Designing a Minibinder Against a HicB-Like Antitoxin Domain

Some protein surfaces offer a binder one kind of chemistry; this one offers several at once. A strand presents backbone groups that can pair with another strand, and beside it lie aromatic rings and greasy side chains that gain from being covered. Arginines and acidic residues are scattered among them, so a side chain that suits one spot may be repelled a few ångströms away. The target is the HicB-like antitoxin of toxin-antitoxin system domain-containing protein from Candidatus Taylorbacteria, and the binder is a 65-residue minibinder. Every structure and every verdict on binding given here was calculated by a model, and none was measured in a laboratory.

Target sequence: MNDKILKKYRNLLPARVTVVTRKTKMGFIAEVKEFAYCFTQGRSFGELVEMLNDAIFTYLDIPEKYRGRLGIYLPEKAVSEFNRARTQEAFLELVKKPNISKSIFSRVSLVPA

Starting binder sequence: MSKKDERWFRMTMIDPATGSRETVDVPADELDEYVEFNLDYLEEALESGDEDNRLHVIIKPVEPD

This is the structural model for those sequences.
């Protein structure tokens, strides 16, 4: 197995990235601030999250075959609010949608402990 | 000519739905202009209403070998 190679790619991946998102008429454009330049887009927030993950791994030249074992970047608010998705706090965040927002995306492991 | 930043940057536009890539190398002193152009293009692609027209723009320094 390629555990050394997987560890190498894991060490390239930041634990957190800062994402600046601009709302457009038809969707969102986002930049990953820790990279020199890494831009993507999406028509919905869910699609934007998918596109951000693909862009980050593509920026770092992570081979597709390892991506499933390296985790997924999710907004930190969405991770904690997923556990509390039934709460008023999630609703209040939806109401406060600025045209430009800055959020922290944390890499979450998909592999069970 | 300036010696301080003679680096080149590889700008890649990627269509993840098809895997299509377009790449151009730009010198450091033109980079800001190309970034702005590509951000405008991303917005145009999004505004086109074509549901398959989703793109990444990635720019990295070209590593000398």
């Amino acid at each position: 197995m390629n555990d050394k190679i997987l560890k190498k790619y894991r060490n390239l991946l930041p634990a957190r990235v800062t994402v600046v998102t601009r709302k457009t008429k038809m969707g969102f454009i986002a930049e990953v601030k820790e990279f020199a330049y890494c831009f993507t887009q999406g028509r919905s927030f869910g699609e934007l999250v998918e596109m951000l993950n693909d862009a980050i791994f593509t920026y770092l030249d992570i081979p597709e075959k390892y991506r499933g074992r390296l985790g997924i970047y999710l907004p930190e608010k969405a991770v904690s609010e997923f556990n509390r998705a039934r709460t008023q706090e999630a609703f209040l965040e939806l109401v406060k949608k600025p045209n430009i927002s800055k959020s922290i995306f944390s890499r979450v492991s998909l592999v069970p402990a | 000519m300036s010696k301080k930043d003679e680096r080149w940057f590889r700008m890649t536009m990627i269509d993840p739905a098809t895997g299509s890539r377009e790449t151009v190398d730009v010198p450091a002193d033109e980079l800001d202009e190309y970034v702005e152009f590509n951000l405008d293009y991303l917005e145009e692609a999004l505004e086109s209403g074509d549901e398959d027209n989703r793109l990444h723009v990635i720019i990295k320094p070209v590593e000398p070998d």

In the starting model, the binder met the target mainly through one helix and one strand. In the strand, binder Val57 and Ile59 paired backbone to backbone with target Phe39 and Tyr37 and covered their side chains. From the helix, binder Val35, Leu39 and Leu42 covered target Phe39, Leu46 lay over the stretch around target Met26 and Gly27, and Glu43 formed a salt bridge with target Arg22. Each variant below was built on the incumbent, the best design so far, which at the outset was the starting design.

The variant p.Arg54Met/p.Lys60Gln changed both ends of the binder's strand. Arg54 rested on target Glu47 and Met51, with the positive charge of target Arg43 nearby. Lys60 formed a salt bridge with target Asp61, and its side chain hydrogen-bonded to the backbone of target Tyr59. The variant was a poorer predicted binder, and the starting design remained the incumbent. Met54 shifted onto target Gln41, Gly42 and Arg43, while Gln60 kept the hydrogen bond but not the salt bridge. A likely contributor was the loss of a positive charge at position 54, close to the acidic Glu47 of the target.

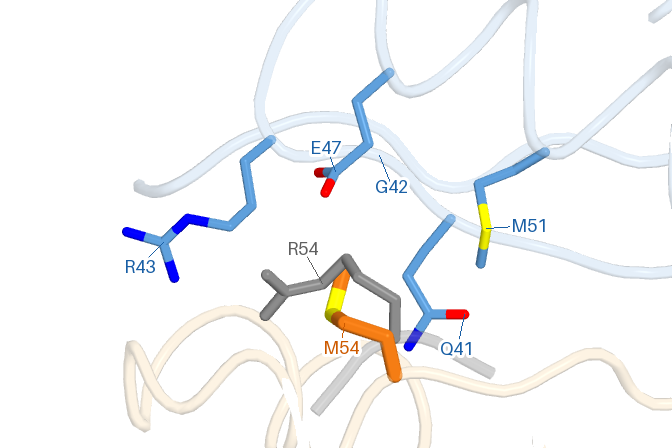
Close-up of p.Arg54Met, with the old side chain gray, the new one orange and target residues Gln41, Gly42, Arg43, Glu47 and Met51 blue. Throughout, dashed lines are the polar contacts of just the one model drawn; the text follows the consensus of the predictions, so the two can differ.

In p.Asn53Ala/p.Leu55His, the replacements fell where a loop enters the same strand. Asn53 made only slight contact with target Gln41, and Leu55 used its backbone to hydrogen-bond to target Thr40. Computed binding went up, so both replacements were carried forward in a new incumbent. Ala53 kept the slight contact. His55 touched target Thr40, Gln41 and Met51 lightly, without the earlier backbone hydrogen bond. Binder Arg54 no longer sat near target Arg43, which may have eased a repulsion, but the contacts do not fully explain the gain.

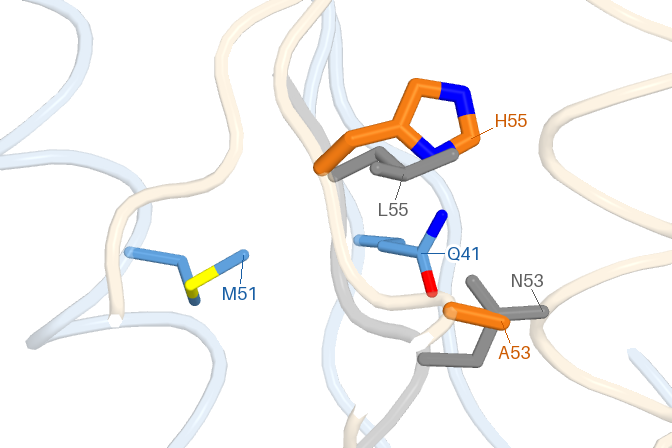
Close-up of p.Leu55His and p.Asn53Ala, with target residues Gln41 and Met51.

The variant p.Leu42His/p.Glu43Arg altered neighbors on the helix. Leu42 covered target Ile29, Phe39 and Gln41 and made a backbone hydrogen bond to Gln41. Glu43 paired its negative charge with target Arg22 and also lay against target Thr24 and Ile29. The pair was predicted to destabilize the complex severely, and the incumbent stayed in place. His42 kept only light contact with target Ile29 and Gln41, and Arg43 of the binder now faced target Arg22. Repulsion between those two positive charges, where there had been attraction, probably contributed.

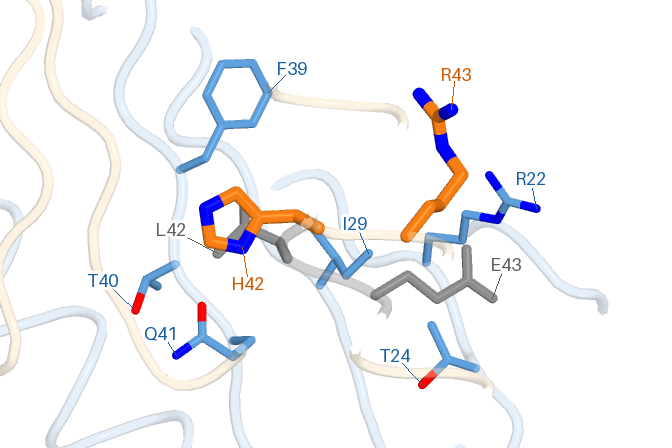
Close-up of p.Leu42His and p.Glu43Arg, with target residues Arg22, Thr24, Ile29, Phe39, Thr40 and Gln41.

Next came p.Ile14Asn/p.Pro16Asp, near the start of the binder. Ile14, in the first strand, lay against target Thr58, and Pro16, in the loop after it, covered target Met51. Predicted affinity decreased by a large margin, and the incumbent was kept. The model could not place this variant reliably, so no new contacts can be read. A polar and a charged side chain are likely poorer company than greasy ones for a surface that includes Met51.

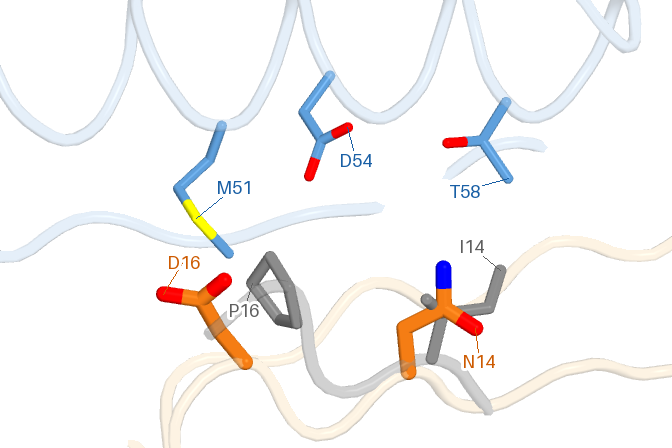
Close-up of p.Pro16Asp and p.Ile14Asn, with target residues Met51, Asp54 and Thr58.

In p.Arg21Ala/p.Leu46Phe, one replacement was peripheral and the other central. Arg21, in the second strand, only grazed target Thr58. Leu46, on the helix, nestled among target Thr24, Met26, Gly27, Phe28, Ile29 and Arg43. The variant was expected to hurt binding badly, and it was set aside. Ala21 made no lasting contact. Phe46 reached target Gln41 and Gly42 but gave up Thr24, Phe28 and Ile29. The aromatic ring may simply have been too bulky for this spot.

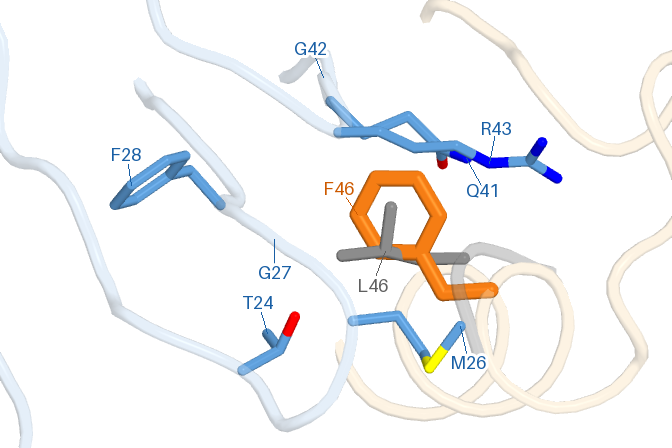
Close-up of p.Leu46Phe, with target residues Thr24, Met26, Gly27, Phe28, Gln41, Gly42 and Arg43.

The variant p.Leu39Tyr/p.Ile58Leu touched both helix and strand. Leu39 covered target Phe39, and Ile58 sat against target Thr58 and Tyr59. Computed binding went down, so the incumbent was unchanged. Yet the new side chains touched more of the target: Tyr39 reached Arg22, Ile29 and Phe39 and hydrogen-bonded to Glu31, and Leu58 added Cys38. Elsewhere, binder Glu43 lost target Ile29 and Leu46 lost Phe28. The larger tyrosine may have disturbed its helix neighbors, but the contacts alone do not settle the matter.

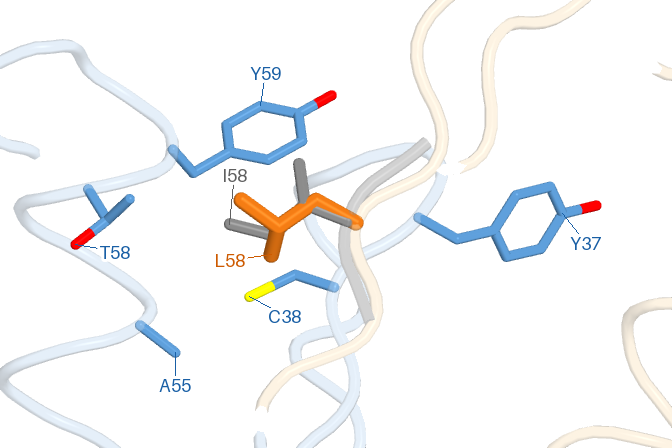
Close-up of p.Ile58Leu, with target residues Tyr37, Cys38, Ala55, Thr58 and Tyr59.

With p.Leu46Arg/p.Arg54His, a positive charge was added at one position and an arginine removed at another. Leu46 had the greasy surroundings already described, next to target Arg43, and Arg54 formed a salt bridge with target Glu47. This was a far poorer predicted binder, and it did not replace the incumbent. Arg46 lay against target Met26, Gln41 and Arg43, and His54 lost the salt bridge, keeping only light contacts. Repulsion between binder Arg46 and target Arg43 is a plausible part of the cause.

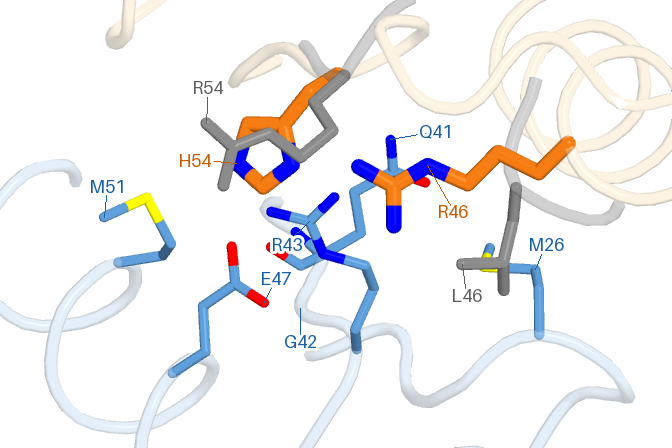
Close-up of p.Leu46Arg and p.Arg54His, with the old binder laid onto the new pose and target residues Met26, Gln41, Gly42, Arg43, Glu47 and Met51.

The variant p.Pro16Val/p.His55Tyr returned to the first loop and the strand. Pro16 covered target Met51, and His55 made its light contacts with target Thr40, Gln41 and Met51. The pair was predicted to stabilize the complex, and it became the new incumbent. Val16 still covered Met51. The backbone of Tyr55 hydrogen-bonded to target Thr40 and Gln41, and the backbones of binder Ala45 and Leu46 did the same to target Arg43. These added hydrogen bonds may underlie the gain, though credit cannot be divided between the two replacements.

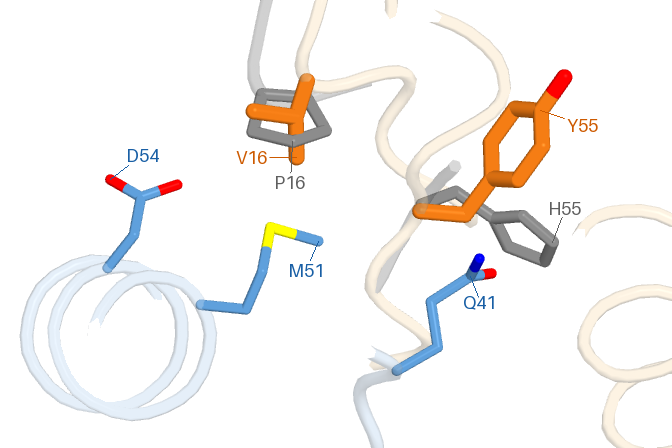
Close-up of p.His55Tyr and p.Pro16Val, with target residues Gln41, Met51 and Asp54.

In p.Leu46Ile/p.Lys60His, Leu46 now lay against target Gly27, Ile29, Gln41, Gly42 and Arg43, while Lys60 still held its salt bridge with target Asp61 and its hydrogen bond to the backbone of Tyr59. Predicted affinity was essentially unchanged, and the incumbent was retained. Ile46 covered target Met26, Ile29 and Gln41 and kept the backbone hydrogen bond to Arg43. His60 lost the salt bridge but not the hydrogen bond. Binder Glu47 gained hydrogen bonds to target Thr24 and the backbone of Lys25, which may have offset that loss.

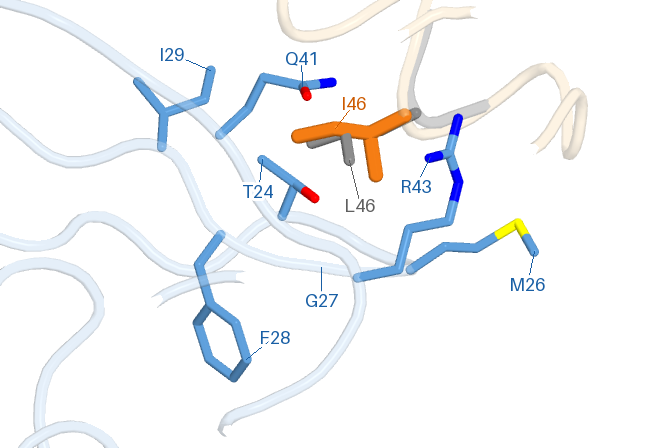
Close-up of p.Leu46Ile, with target residues Thr24, Met26, Gly27, Phe28, Ile29, Gln41 and Arg43.

The variant p.Arg54Lys/p.Ile58Arg kept a positive charge at one strand position and introduced one at another. Arg54 rested on target Met51, and Ile58 on target Thr58 and Tyr59. Computed binding held level, and the incumbent stayed. Lys54 formed a salt bridge with target Glu47. Arg58 formed another with target Asp61, hydrogen-bonded to the backbone of Thr58 and still covered Tyr59. The new charge pairs perhaps made up for the greasy contact given up.

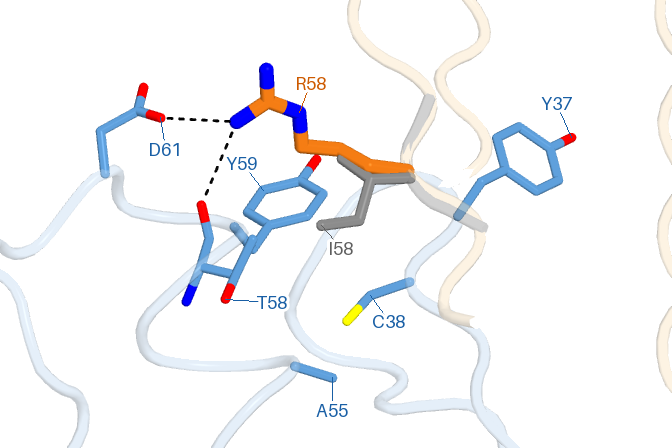
Close-up of p.Ile58Arg, with target residues Tyr37, Cys38, Ala55, Thr58, Tyr59 and Asp61.

In p.Leu39Asn/p.Leu42Tyr, two helix leucines were replaced together. Leu39 covered target Phe39, and Leu42 lay against target Ile29. The variant was expected to hurt greatly, and it was not carried forward. Asn39 touched target Ile29 instead of Phe39, and Tyr42 touched Ile29 and Gln41. The salt bridge between binder Glu43 and target Arg22 was also lost. Polar asparagine is probably a poor cover for the aromatic ring of Phe39.

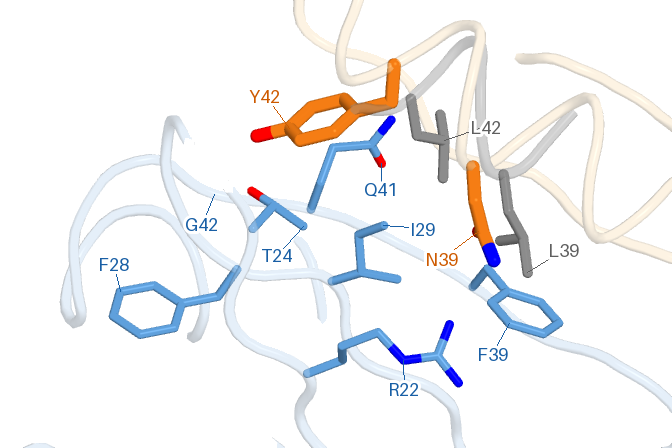
Close-up of p.Leu42Tyr and p.Leu39Asn, with target residues Arg22, Thr24, Phe28, Ile29, Phe39, Gln41 and Gly42.

The variant p.Leu42Phe/p.Asp50Ser kept position 42 greasy but made it aromatic. Leu42 lay against target Ile29, and Asp50, in the loop after the helix, made a backbone hydrogen bond to target Arg43. Predicted affinity decreased sharply, leaving the incumbent as it was. Phe42 reached target Ile29, Phe39 and Thr40, and Ser50 preserved the backbone hydrogen bond. However, those from binder Ala45 to Arg43 and from Tyr55 to Gln41 disappeared. The bulk of phenylalanine may have shifted the helix slightly.

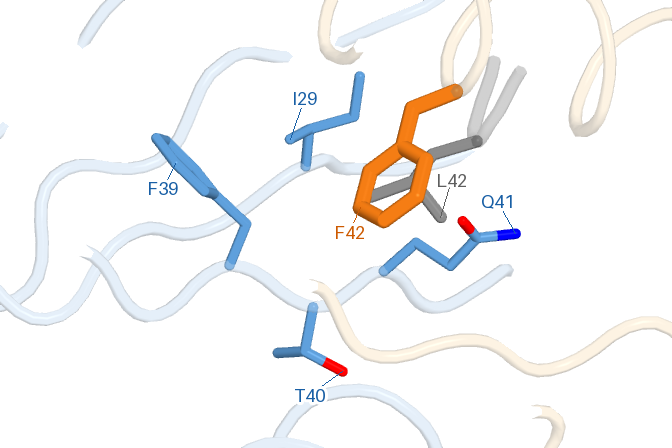
Close-up of p.Leu42Phe, with target residues Ile29, Phe39, Thr40 and Gln41.

With p.Leu46Asn/p.Ile59Val, a polar side chain entered the helix site and a strand residue became slightly smaller. Leu46 had its contacts around target Ile29 and Arg43, and Ile59 paired with target Tyr37 through the backbone while covering its ring. The variant was predicted to bind about as well as the incumbent, which was kept. Asn46 hydrogen-bonded to target Thr24 and to the backbone of Phe28, and Val59 preserved both roles of Ile59. Those hydrogen bonds may have compensated for the lost greasy contact.

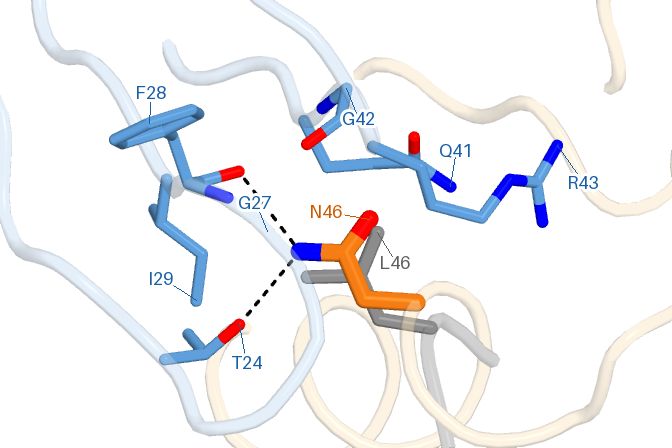
Close-up of p.Leu46Asn, with target residues Thr24, Gly27, Phe28, Ile29, Gln41, Gly42 and Arg43.

The variant p.Leu42Ala/p.His56Asn made two side chains smaller. Leu42 lay against target Ile29. His56, in the strand, hydrogen-bonded to target Thr40 and Asp54 and also covered Met51 and Ala55. Together the replacements were predicted to destabilize the complex strongly, and the incumbent remained. Again the model gave no dependable placement, so the new contacts are unknown. Alanine is probably too small to cover what leucine had covered.

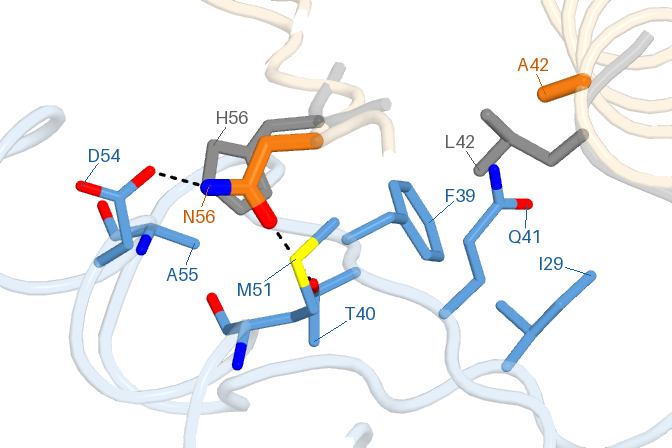
Close-up of p.His56Asn and p.Leu42Ala, with target residues Ile29, Phe39, Thr40, Gln41, Met51, Asp54 and Ala55.

In p.Leu46Phe/p.Val57Ile, phenylalanine was placed at position 46 of the current incumbent, alongside a slightly larger residue in the strand. Leu46 had its greasy contacts and a backbone hydrogen bond to target Arg43, and Val57 paired with and covered target Phe39. The result was a much poorer predicted binder, and the incumbent held. Ile57 kept both roles of Val57. Phe46 covered target Met26, Gln41, Gly42 and Arg43 but lost Ile29 and the backbone hydrogen bond. Excess bulk at position 46 is again the likeliest reading.

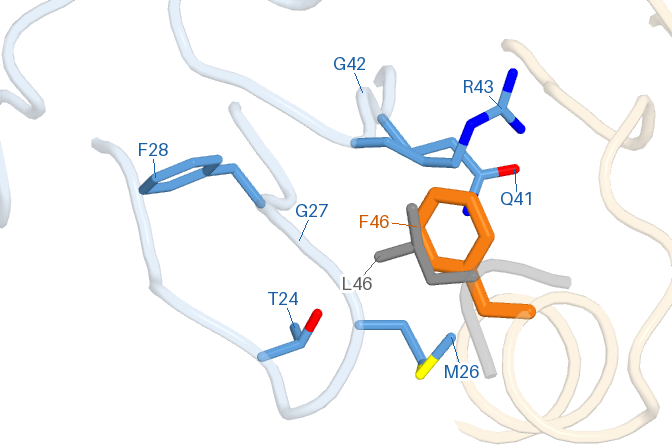
Close-up of p.Leu46Phe, with target residues Thr24, Met26, Gly27, Phe28, Gln41, Gly42 and Arg43.

The variant p.Val16Pro/p.Ser48Val restored the starting proline in the first loop and changed a helix residue. Val16 covered target Met51, and Ser48 only brushed target Arg43. Computed binding went down, and the incumbent was not displaced. Pro16 still covered Met51, while Val48 had no lasting contact with the target. The backbone hydrogen bond from binder Ala53 to target Gln41 was lost, but the contacts offer no clear explanation.

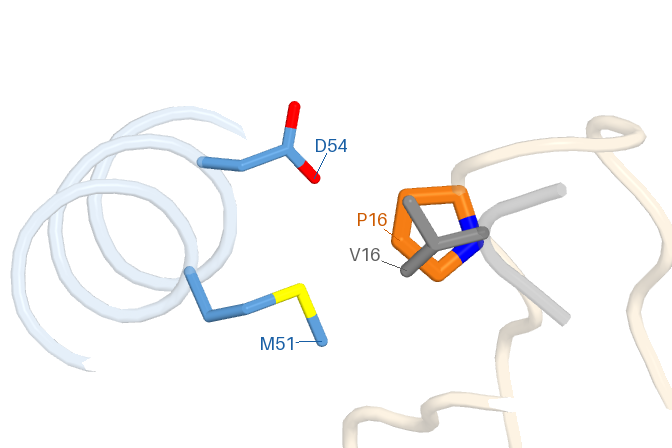
Close-up of p.Val16Pro, with target residues Met51 and Asp54.

The best design overall was therefore the incumbent set by p.Pro16Val/p.His55Tyr. It differs from the start by Val16, Ala53 and Tyr55, and it was a far better predicted binder than the starting design.

Final binder sequence: MSKKDERWFRMTMIDVATGSRETVDVPADELDEYVEFNLDYLEEALESGDEDARYHVIIKPVEPD

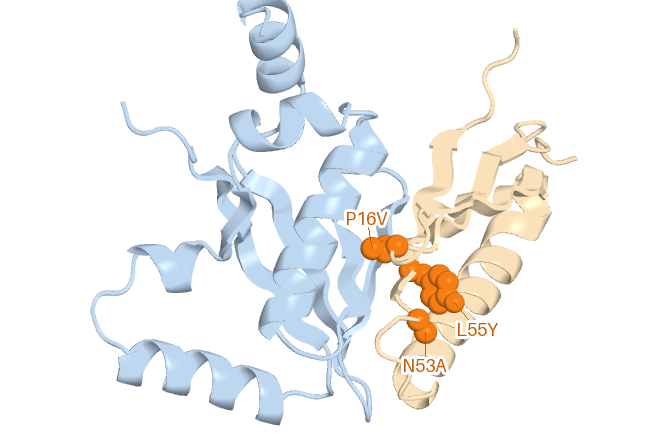
The whole final complex, with the target pale blue, the binder pale orange and the side chains that differ from the start shown as orange spheres.

The predictions favor a binder that pairs its strand with the target's and covers the greasy surface beside it. Binder Val57 and Ile59 serve target Phe39 and Tyr37, and valine appeared acceptable at 59. On the helix, leucine is favored at 39, over target Phe39, and at 42, against Ile29. Histidine, tyrosine, phenylalanine and alanine at 42 all accompanied large predicted losses, though always with a second replacement. Position 46 needs a side chain of moderate size: leucine, isoleucine and asparagine were comparable, whereas phenylalanine and arginine are best avoided. An acid at 43 suits target Arg22, and a positive charge at 54 suits the area near target Glu47. Position 58 accepted either isoleucine or arginine, the latter pairing with target Asp61. His56 is worth keeping for target Thr40 and Asp54, though its one replacement came with the loss of Leu42. Valine at 16 and tyrosine at 55 are favored, but they arrived together, and Ala53 arrived with another change, so their separate contributions remain open.